# Designing a minibinder against a phosphodiester glycosidase domain

The target is a phosphodiester glycosidase domain-containing protein from Chitinophagaceae.

Target sequence: MMKRVPLLASLLLFLPLFGPAQKVVAQRCAPGAIRMYWKAPDGKPYATFERLLAKHPKLRFAMNGGMYSAELAPVGLYVEGGKRLRPMRHVNNPKVNFGIQPQGVFGIRSGKAFVEPARSYTAKGVTYATQSAPMLVLGGRRNGALPEGRRLVRNGVGLLPTGEVLLAISEEGVTFWEFADWFVKQGCSTALYMDGNVSEYYKAPHLPMAWFAVMITVE

Starting binder sequence: MSDEEIIELLRELLEEVKGIGVPREEVEKILDTILDELKDEISEEEREKIKQIVFEEVDIDENADEDSGLELVEPLRPLADRIRRARRR

Modelled complex:
Amino acid sequence: MMKRVPLLASLLLFLPLFGPAQKVVAQRCAPGAIRMYWKAPDGKPYATFERLLAKHPKLRFAMNGGMYSAELAPVGLYVEGGKRLRPMRHVNNPKVNFGIQPQGVFGIRSGKAFVEPARSYTAKGVTYATQSAPMLVLGGRRNGALPEGRRLVRNGVGLLPTGEVLLAISEEGVTFWEFADWFVKQGCSTALYMDGNVSEYYKAPHLPMAWFAVMITVE
Amino acid sequence: MSDEEIIELLRELLEEVKGIGVPREEVEKILDTILDELKDEISEEEREKIKQIVFEEVDIDENADEDSGLELVEPLRPLADRIRRARRR
Repeated sequence: MMKRVPLLASLLLFLPLFGPAQKVVAQRCAPGAIRMYWKAPDGKPYATFERLLAKHPKLRFAMNGGMYSAELAPVGLYVEGGKRLRPMRHVNNPKVNFGIQPQGVFGIRSGKAFVEPARSYTAKGVTYATQSAPMLVLGGRRNGALPEGRRLVRNGVGLLPTGEVLLAISEEGVTFWEFADWFVKQGCSTALYMDGNVSEYYKAPHLPMAWFAVMITVE
Repeated sequence: MSDEEIIELLRELLEEVKGIGVPREEVEKILDTILDELKDEISEEEREKIKQIVFEEVDIDENADEDSGLELVEPLRPLADRIRRARRR
């Protein structure tokens, strides 16, 4: 009967509901520390963290910075050093991640970081930008258009109330809902999904072998 | 990494794109691009087997937008990375 079960069984039932928080590698930084890279001076993608580090040995952190084609080119808007290298790509298709609304842009505009819906993007003063989708967090809340999705290693970027950038990658598989809710718990007003499954990061001594188009770095 | 391990990993990764239709021409373009990068790590027989499995598992939809192929790049890149690491060492 309930007399022998209530205390211990209630505690055991509630303990599983409050299991360990998702483990997320997070790097926060000031907007001025953000850079983005795609191609080396020879015109070929850096492609790997190792090759990027050979040219930029002082960077403290890097992660993949958006979705890319089989040819290692950004699929959407890309701005590096104030130059637009890829145009914005409008996709509205909930069956593909890049088409889940709203699409978003992460970047640096006039020395400040922004994470905003793609429809709000303006180019003036932008030194770095990368388009992805979907937005994970809007107005401090999980984007209601997100599917739950499969559990995948996922990376993204959020904007903290201080104006700092929060770069994040899950250490284990998470759903879109779990990953978005993590950014909400960090206090982000907005957050943007970068990619899943292939997502990786560099932070010494962690230097995995992986291939990307755009890499977001902290200098 | 054996042929059997490659096939198992490929099928697992392709579960992500289940239900997403992709035009045949886009699938072929993506496959050829990624598999060309593996020319030193896989045989022509393995290349053809990988292509066969992808066409068996991916939902071909000639009316789908080209953008649907973005989802196919996502699982095929980890496969290529795993093959490179396993067979170059």

Every structure here is predicted, and every judgment of binding is computed from those structures rather than measured.

1. Changing the binder's leucine 70 to isoleucine and arginine 84 to histidine is likely a wash. Ile70 keeps leucine's contacts with target Val75 and Phe98 and adds Met67, while His84 lies against target Trp211 as the arginine does. Both sites appear to accept some change of shape when the packing survives. The starting design remains the running best.

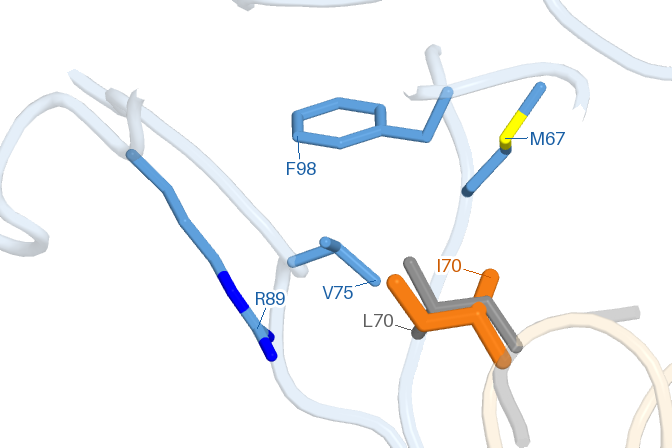
Leucine 70 to isoleucine, with the old side chain in gray, the new in orange, and target Met67, Val75, Arg89 and Phe98 in blue. Here and below, any dashes link polar atoms that lie close in one sampled model; the text follows the consensus of the predictions, so the two can differ.

2. If glutamate 16 to glutamine and isoleucine 34 to methionine go ahead, the running best is expected to remain the better binder. Glu16 rests against target Arg150, and Ile34 only grazes target Ala70. The candidate has no reliable bound structure, so its contacts are unknown. Removing a negative charge beside an arginine is a plausible cost, though the methionine may also contribute.

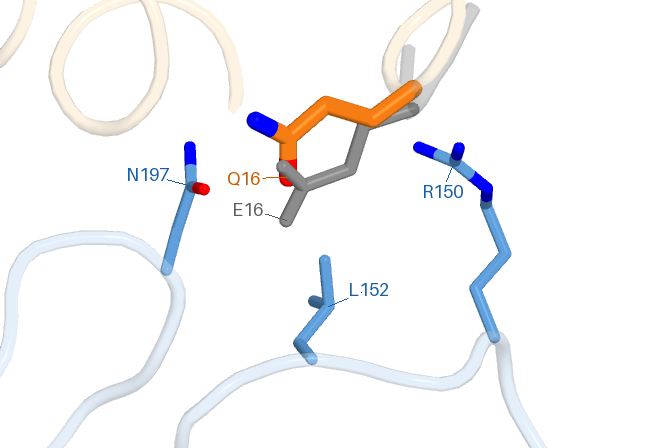
Glutamate 16 to glutamine, near target Arg150, Leu152 and Asn197.

3. For threonine 33 to asparagine with glutamate 74 to glutamine, predicted affinity is diminished versus the running best. Thr33 touches target Ala70 and hydrogen-bonds to target Glu71, while Glu74 sits near the like charge of target Asp195. The candidate cannot be placed with confidence. Since neutralizing Glu74 should ease repulsion, suspicion falls on the asparagine, which lacks threonine's methyl group for packing.

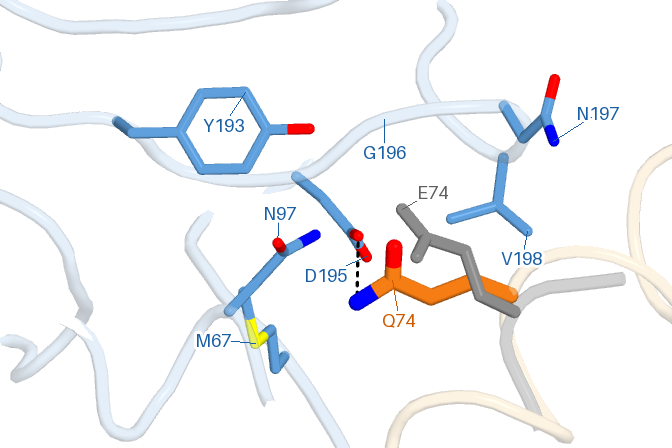
Glutamate 74 to glutamine, among target Asn97, Asp195, Asn197 and Val198.

4. When arginine 77 to leucine and arginine 85 to valine are introduced, the modelled complex is about as tight as before. Leu77 still lies against target Tyr68 and Leu72 but gives up the hydrogen bond to the backbone of Ala70. Val85 loses the arginine's hold on target Met209. A new salt bridge between binder Glu15 and target Arg150 may compensate. Neither replacement is kept.

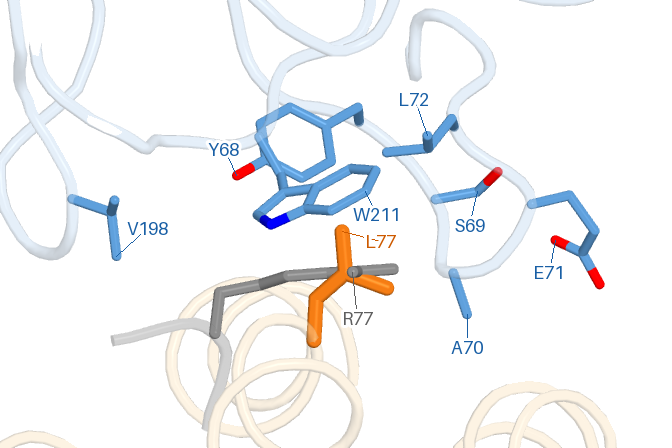
Arginine 77 to leucine, beside target Tyr68, Ala70 and Leu72.

5. Changing glutamate 16 to aspartate and threonine 33 to isoleucine is likely an improvement. Where Glu16 merely leans on target Arg150, the shorter Asp16 forms a salt bridge with it and a hydrogen bond to target Asn197. Ile33 still covers target Ala70 and Glu71, without threonine's hydrogen bond. A better-placed charge, more nonpolar surface, or both could account for the gain. This candidate becomes the running best.

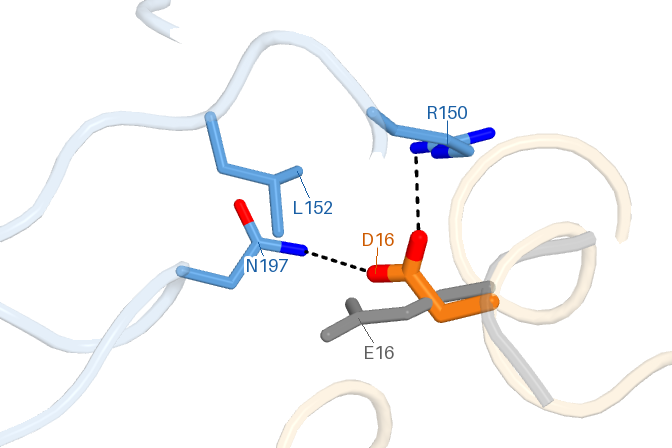
Glutamate 16 to aspartate, near target Arg150, Leu152 and Asn197.

6. If leucine 70 to phenylalanine and valine 73 to isoleucine go ahead, the running best is predicted to be the better binder by far. Leu70 nestles against target Val75, Val96 and Phe98, and Val73 meets target Ala70. No dependable arrangement emerges for the candidate. Both replacements are hydrophobic but larger, which suggests that this face of the helix has little room to spare.

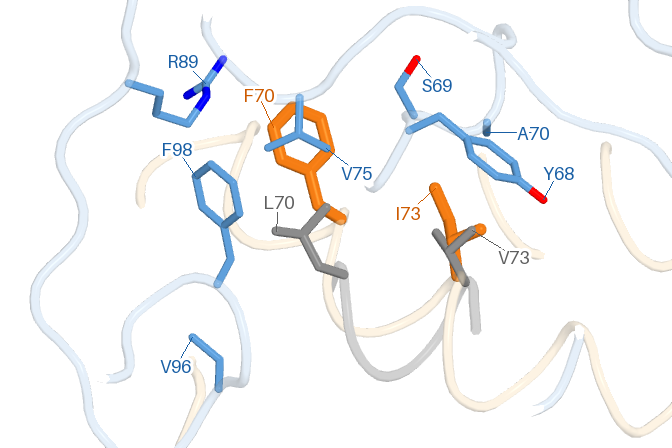
Leucine 70 to phenylalanine and valine 73 to isoleucine, with target Ala70, Val75, Val96 and Phe98.

7. For glutamate 74 to glutamine with aspartate 81 to asparagine, predicted affinity is improved over the running best. Gln74 turns the repulsion with target Asp195 into a hydrogen bond, and also bonds to the backbone of Asn197 and touches Val198. Binder residue 81 shifts from target Trp211 to Ala210. The glutamine offers the clearer explanation, although it is not tested alone, and candidate 3 shows that it does not guarantee a gain. Both replacements are carried forward.

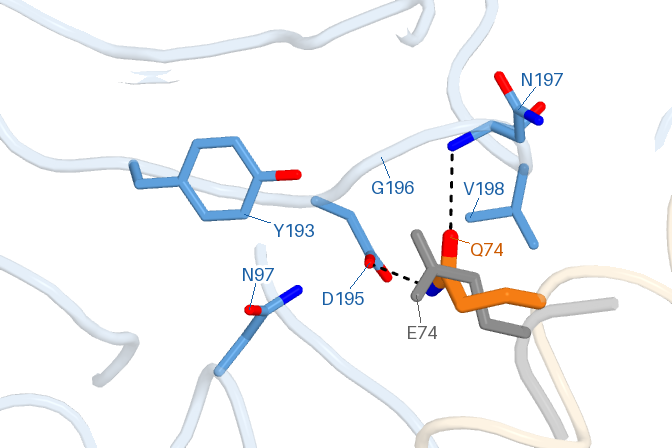
Glutamate 74 to glutamine, beside target Asp195, Gly196, Asn197 and Val198.

8. When glutamine 74 to leucine and arginine 84 to leucine are introduced, the complex is predicted to be weaker. Leu74 cannot hydrogen-bond to target Asp195 or Asn197 and only brushes that region. Leu84 preserves the packing against target Met209 and Trp211, although binder Arg85 loses its bond to the Met209 backbone. The loss at position 74 seems the likelier cause, implying that neutrality alone is insufficient there.

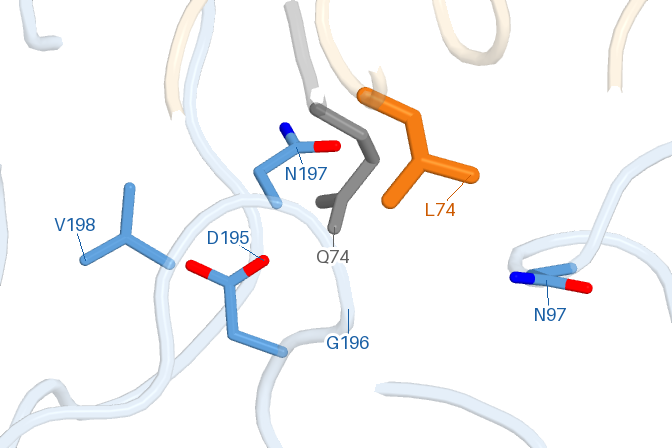
Glutamine 74 to leucine, with target Asn97, Asp195, Gly196 and Asn197.

9. Changing lysine 29 to glutamine and glutamate 37 to aspartate is likely a setback. Lys29 makes glancing contact with target Glu71, and Glu37 lies against target Trp211. Neither new residue stays in touch with the target. Lost charge attraction at 29 and shorter reach at 37 may outweigh a new hydrogen bond between binder Asp65 and target Asn93.

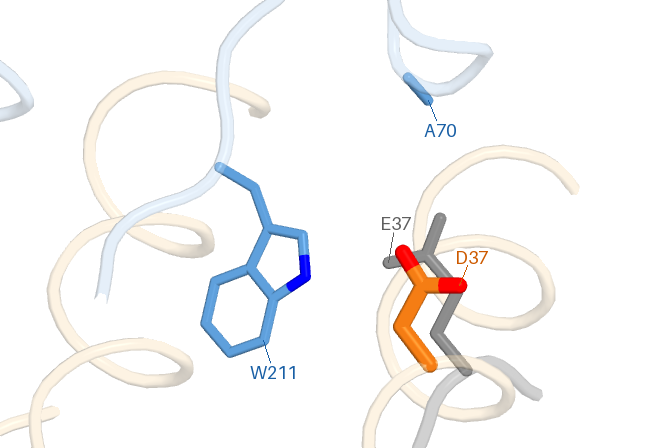
Glutamate 37 to aspartate, near target Ala70 and Trp211.

10. If glutamate 15 to leucine and glutamate 71 to leucine go ahead, the running best is expected to bind better than the candidate. Leu15 gives up a faint contact with target Arg150. Leu71 still meets target Val96 but loses the hydrogen bond to the backbone of Asn97. Binder Gln74 also loses its bonds to target Asp195 and Asn197, so the disturbance appears to spread along the helix.

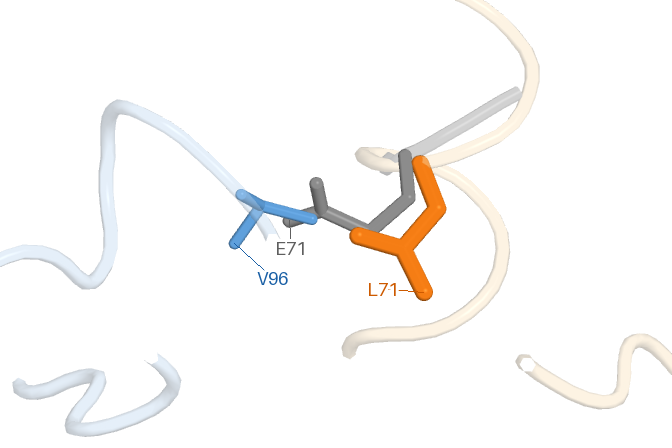
Glutamate 71 to leucine beside target Val96, with the old binder laid onto the new pose.

11. For isoleucine 33 to glutamine with asparagine 81 to phenylalanine, computed affinity falls below that of the running best. Gln33 gains a hydrogen bond to target Glu71, and Phe81 reaches target Met209 and Trp211 in place of Ala210. Yet binder Gln74 again loses its hydrogen bonds. The new contacts may come at the price of a better fit elsewhere.

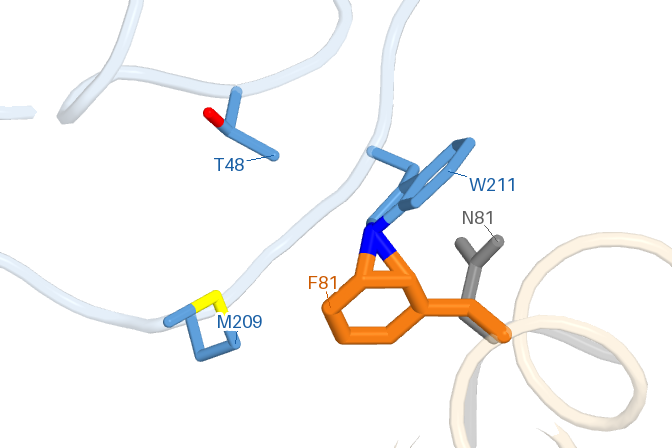
Asparagine 81 to phenylalanine near target Met209 and Trp211, with the old binder laid onto the new pose.

12. When arginine 77 to glutamine and arginine 84 to phenylalanine are introduced, the modelled complex is far weaker. Arg77 lies along target Tyr68 and Val198 and bonds to the backbone of Ala70, while Arg84 covers target Met209 and Trp211. The candidate's placement is uncertain, leaving no new contacts to explain the drop. Each arginine is replaced without evident penalty in an earlier candidate, so these particular substitutes, or their combination, may be responsible.

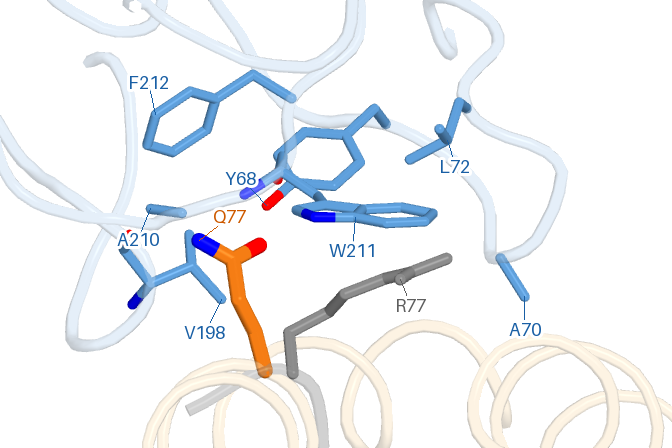
Arginine 77 to glutamine near target Tyr68, Ala70 and Val198, with the candidate laid onto the earlier design's pose.

13. Changing aspartate 67 to glutamine and glutamine 74 to asparagine is likely a step backward. Gln67 still touches target Arg89 but loses the salt bridge to it and the contact with Val91. Asn74 retains the hydrogen bonds to target Asp195 and Asn197 but no longer reaches Val198. Binder Asp16 also loses its bond to target Asn197. Either the missing charge or the shorter amide could explain the result.

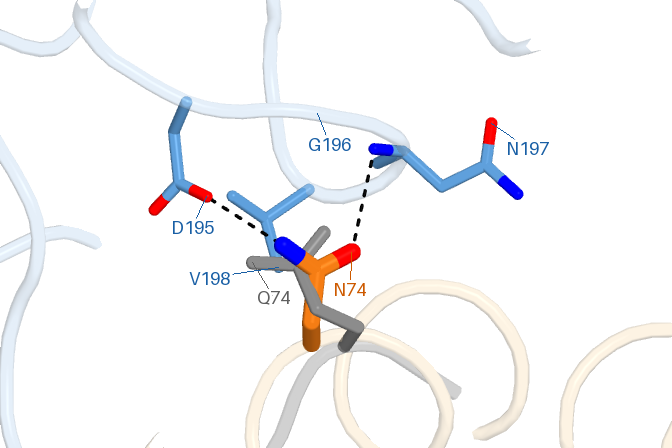
Glutamine 74 to asparagine, beside target Asp195, Asn197 and Val198.

14. If glutamate 15 to glycine and isoleucine 20 to glutamine go ahead, the running best is predicted to remain much the stronger binder. Position 15 skims target Arg150 either way, and Gln20 turns a marginal contact with target Lys95 into a hydrogen bond to its backbone. Farther off, binder Gln74 and Arg85 lose their bonds to the target backbone. The local contacts do not explain so large a drop; glycine may destabilize the first helix.

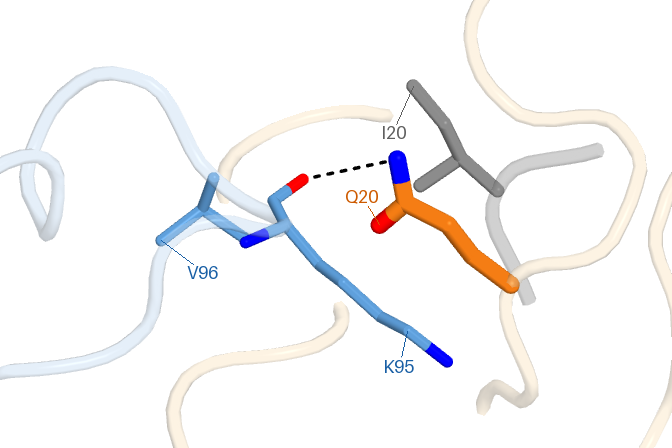
Isoleucine 20 to glutamine, next to target Lys95 and Val96.

15. For isoleucine 33 to tryptophan with leucine 70 to asparagine, predicted affinity is greatly diminished versus the running best. Ile33 sits against target Ala70 and Glu71, and Leu70 against target Val75. The candidate yields no trustworthy complex. Tryptophan may be too bulky for its site, and asparagine is probably a poor partner for a hydrophobic patch.

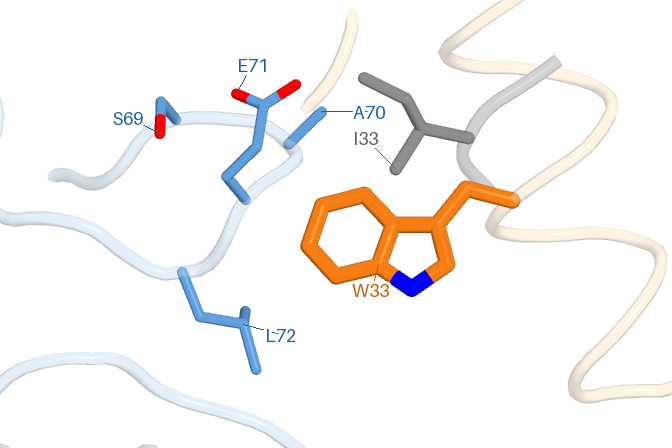
Isoleucine 33 to tryptophan, beside target Ser69, Ala70, Glu71 and Leu72.

16. When proline 75 to alanine and proline 78 to valine are introduced, the complex is predicted to be far tighter. Position 75 has no lasting target contact before or after. Val78 keeps the contact with target Val198 and adds Asn197. Binder Ile20 settles against target Lys95 and Val96, although Asp16 loses its bond to target Asn197. Both prolines lie within the fourth helix, where they cannot donate backbone hydrogen bonds, so replacing them plausibly steadies the main binding helix. Both replacements are kept.

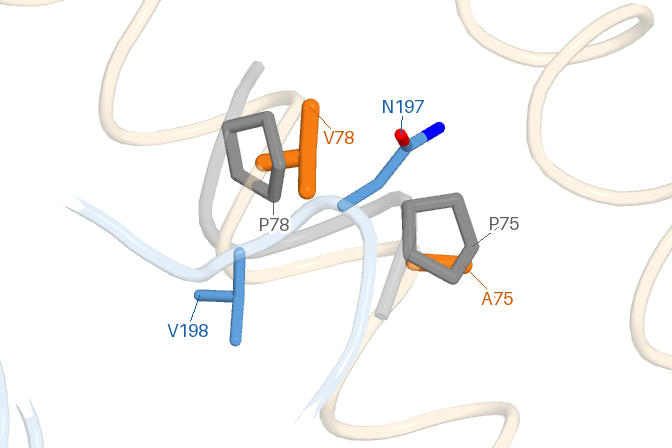
Proline 78 to valine and proline 75 to alanine, with target Asn197 and Val198.

Candidate 16 is the best design overall and is predicted to bind far better than the start. It carries glutamate 16 to aspartate, threonine 33 to isoleucine, glutamate 74 to glutamine, proline 75 to alanine, proline 78 to valine and aspartate 81 to asparagine.

Final binder sequence: MSDEEIIELLRELLEDVKGIGVPREEVEKILDIILDELKDEISEEEREKIKQIVFEEVDIDENADEDSGLELVQALRVLANRIRRARRR

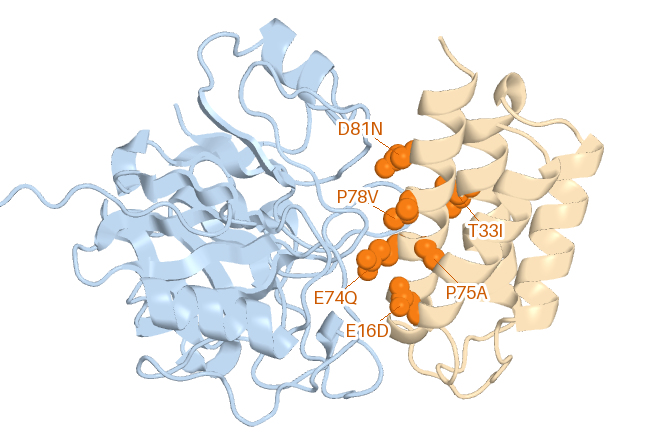
The whole final complex, with the target in pale blue, the binder in pale orange and the side chains that differ from the start as orange spheres.

The predictions favor an interface carried by the binder's fourth helix, with alanine and valine in place of the prolines at 75 and 78. Position 74 is best served by a neutral amide long enough to bond to target Asp195 and Asn197 while reaching Val198. Moderately sized aliphatic residues suit position 70, against target Val75 and Phe98, and position 73, against target Ala70. Binder Glu71, Arg77 and Arg85 bond to the target backbone, though the arginines appear replaceable. Asn81 and Arg84 cover target Ala210 and Trp211.

Around that core, the favored choices are aspartates at 16 and 67, facing target Arg150 and Arg89, and isoleucine at 33 with lysine at 29, beside target Ala70 and Glu71. Because the replacements come in pairs, each preference is an inference. On that footing, the predictions discourage an acid or leucine at 74, extra bulk at 33, 70 and 73, a polar residue at 70, glycine at 15, and new contacts gained at the expense of the hydrogen bonds made by Gln74.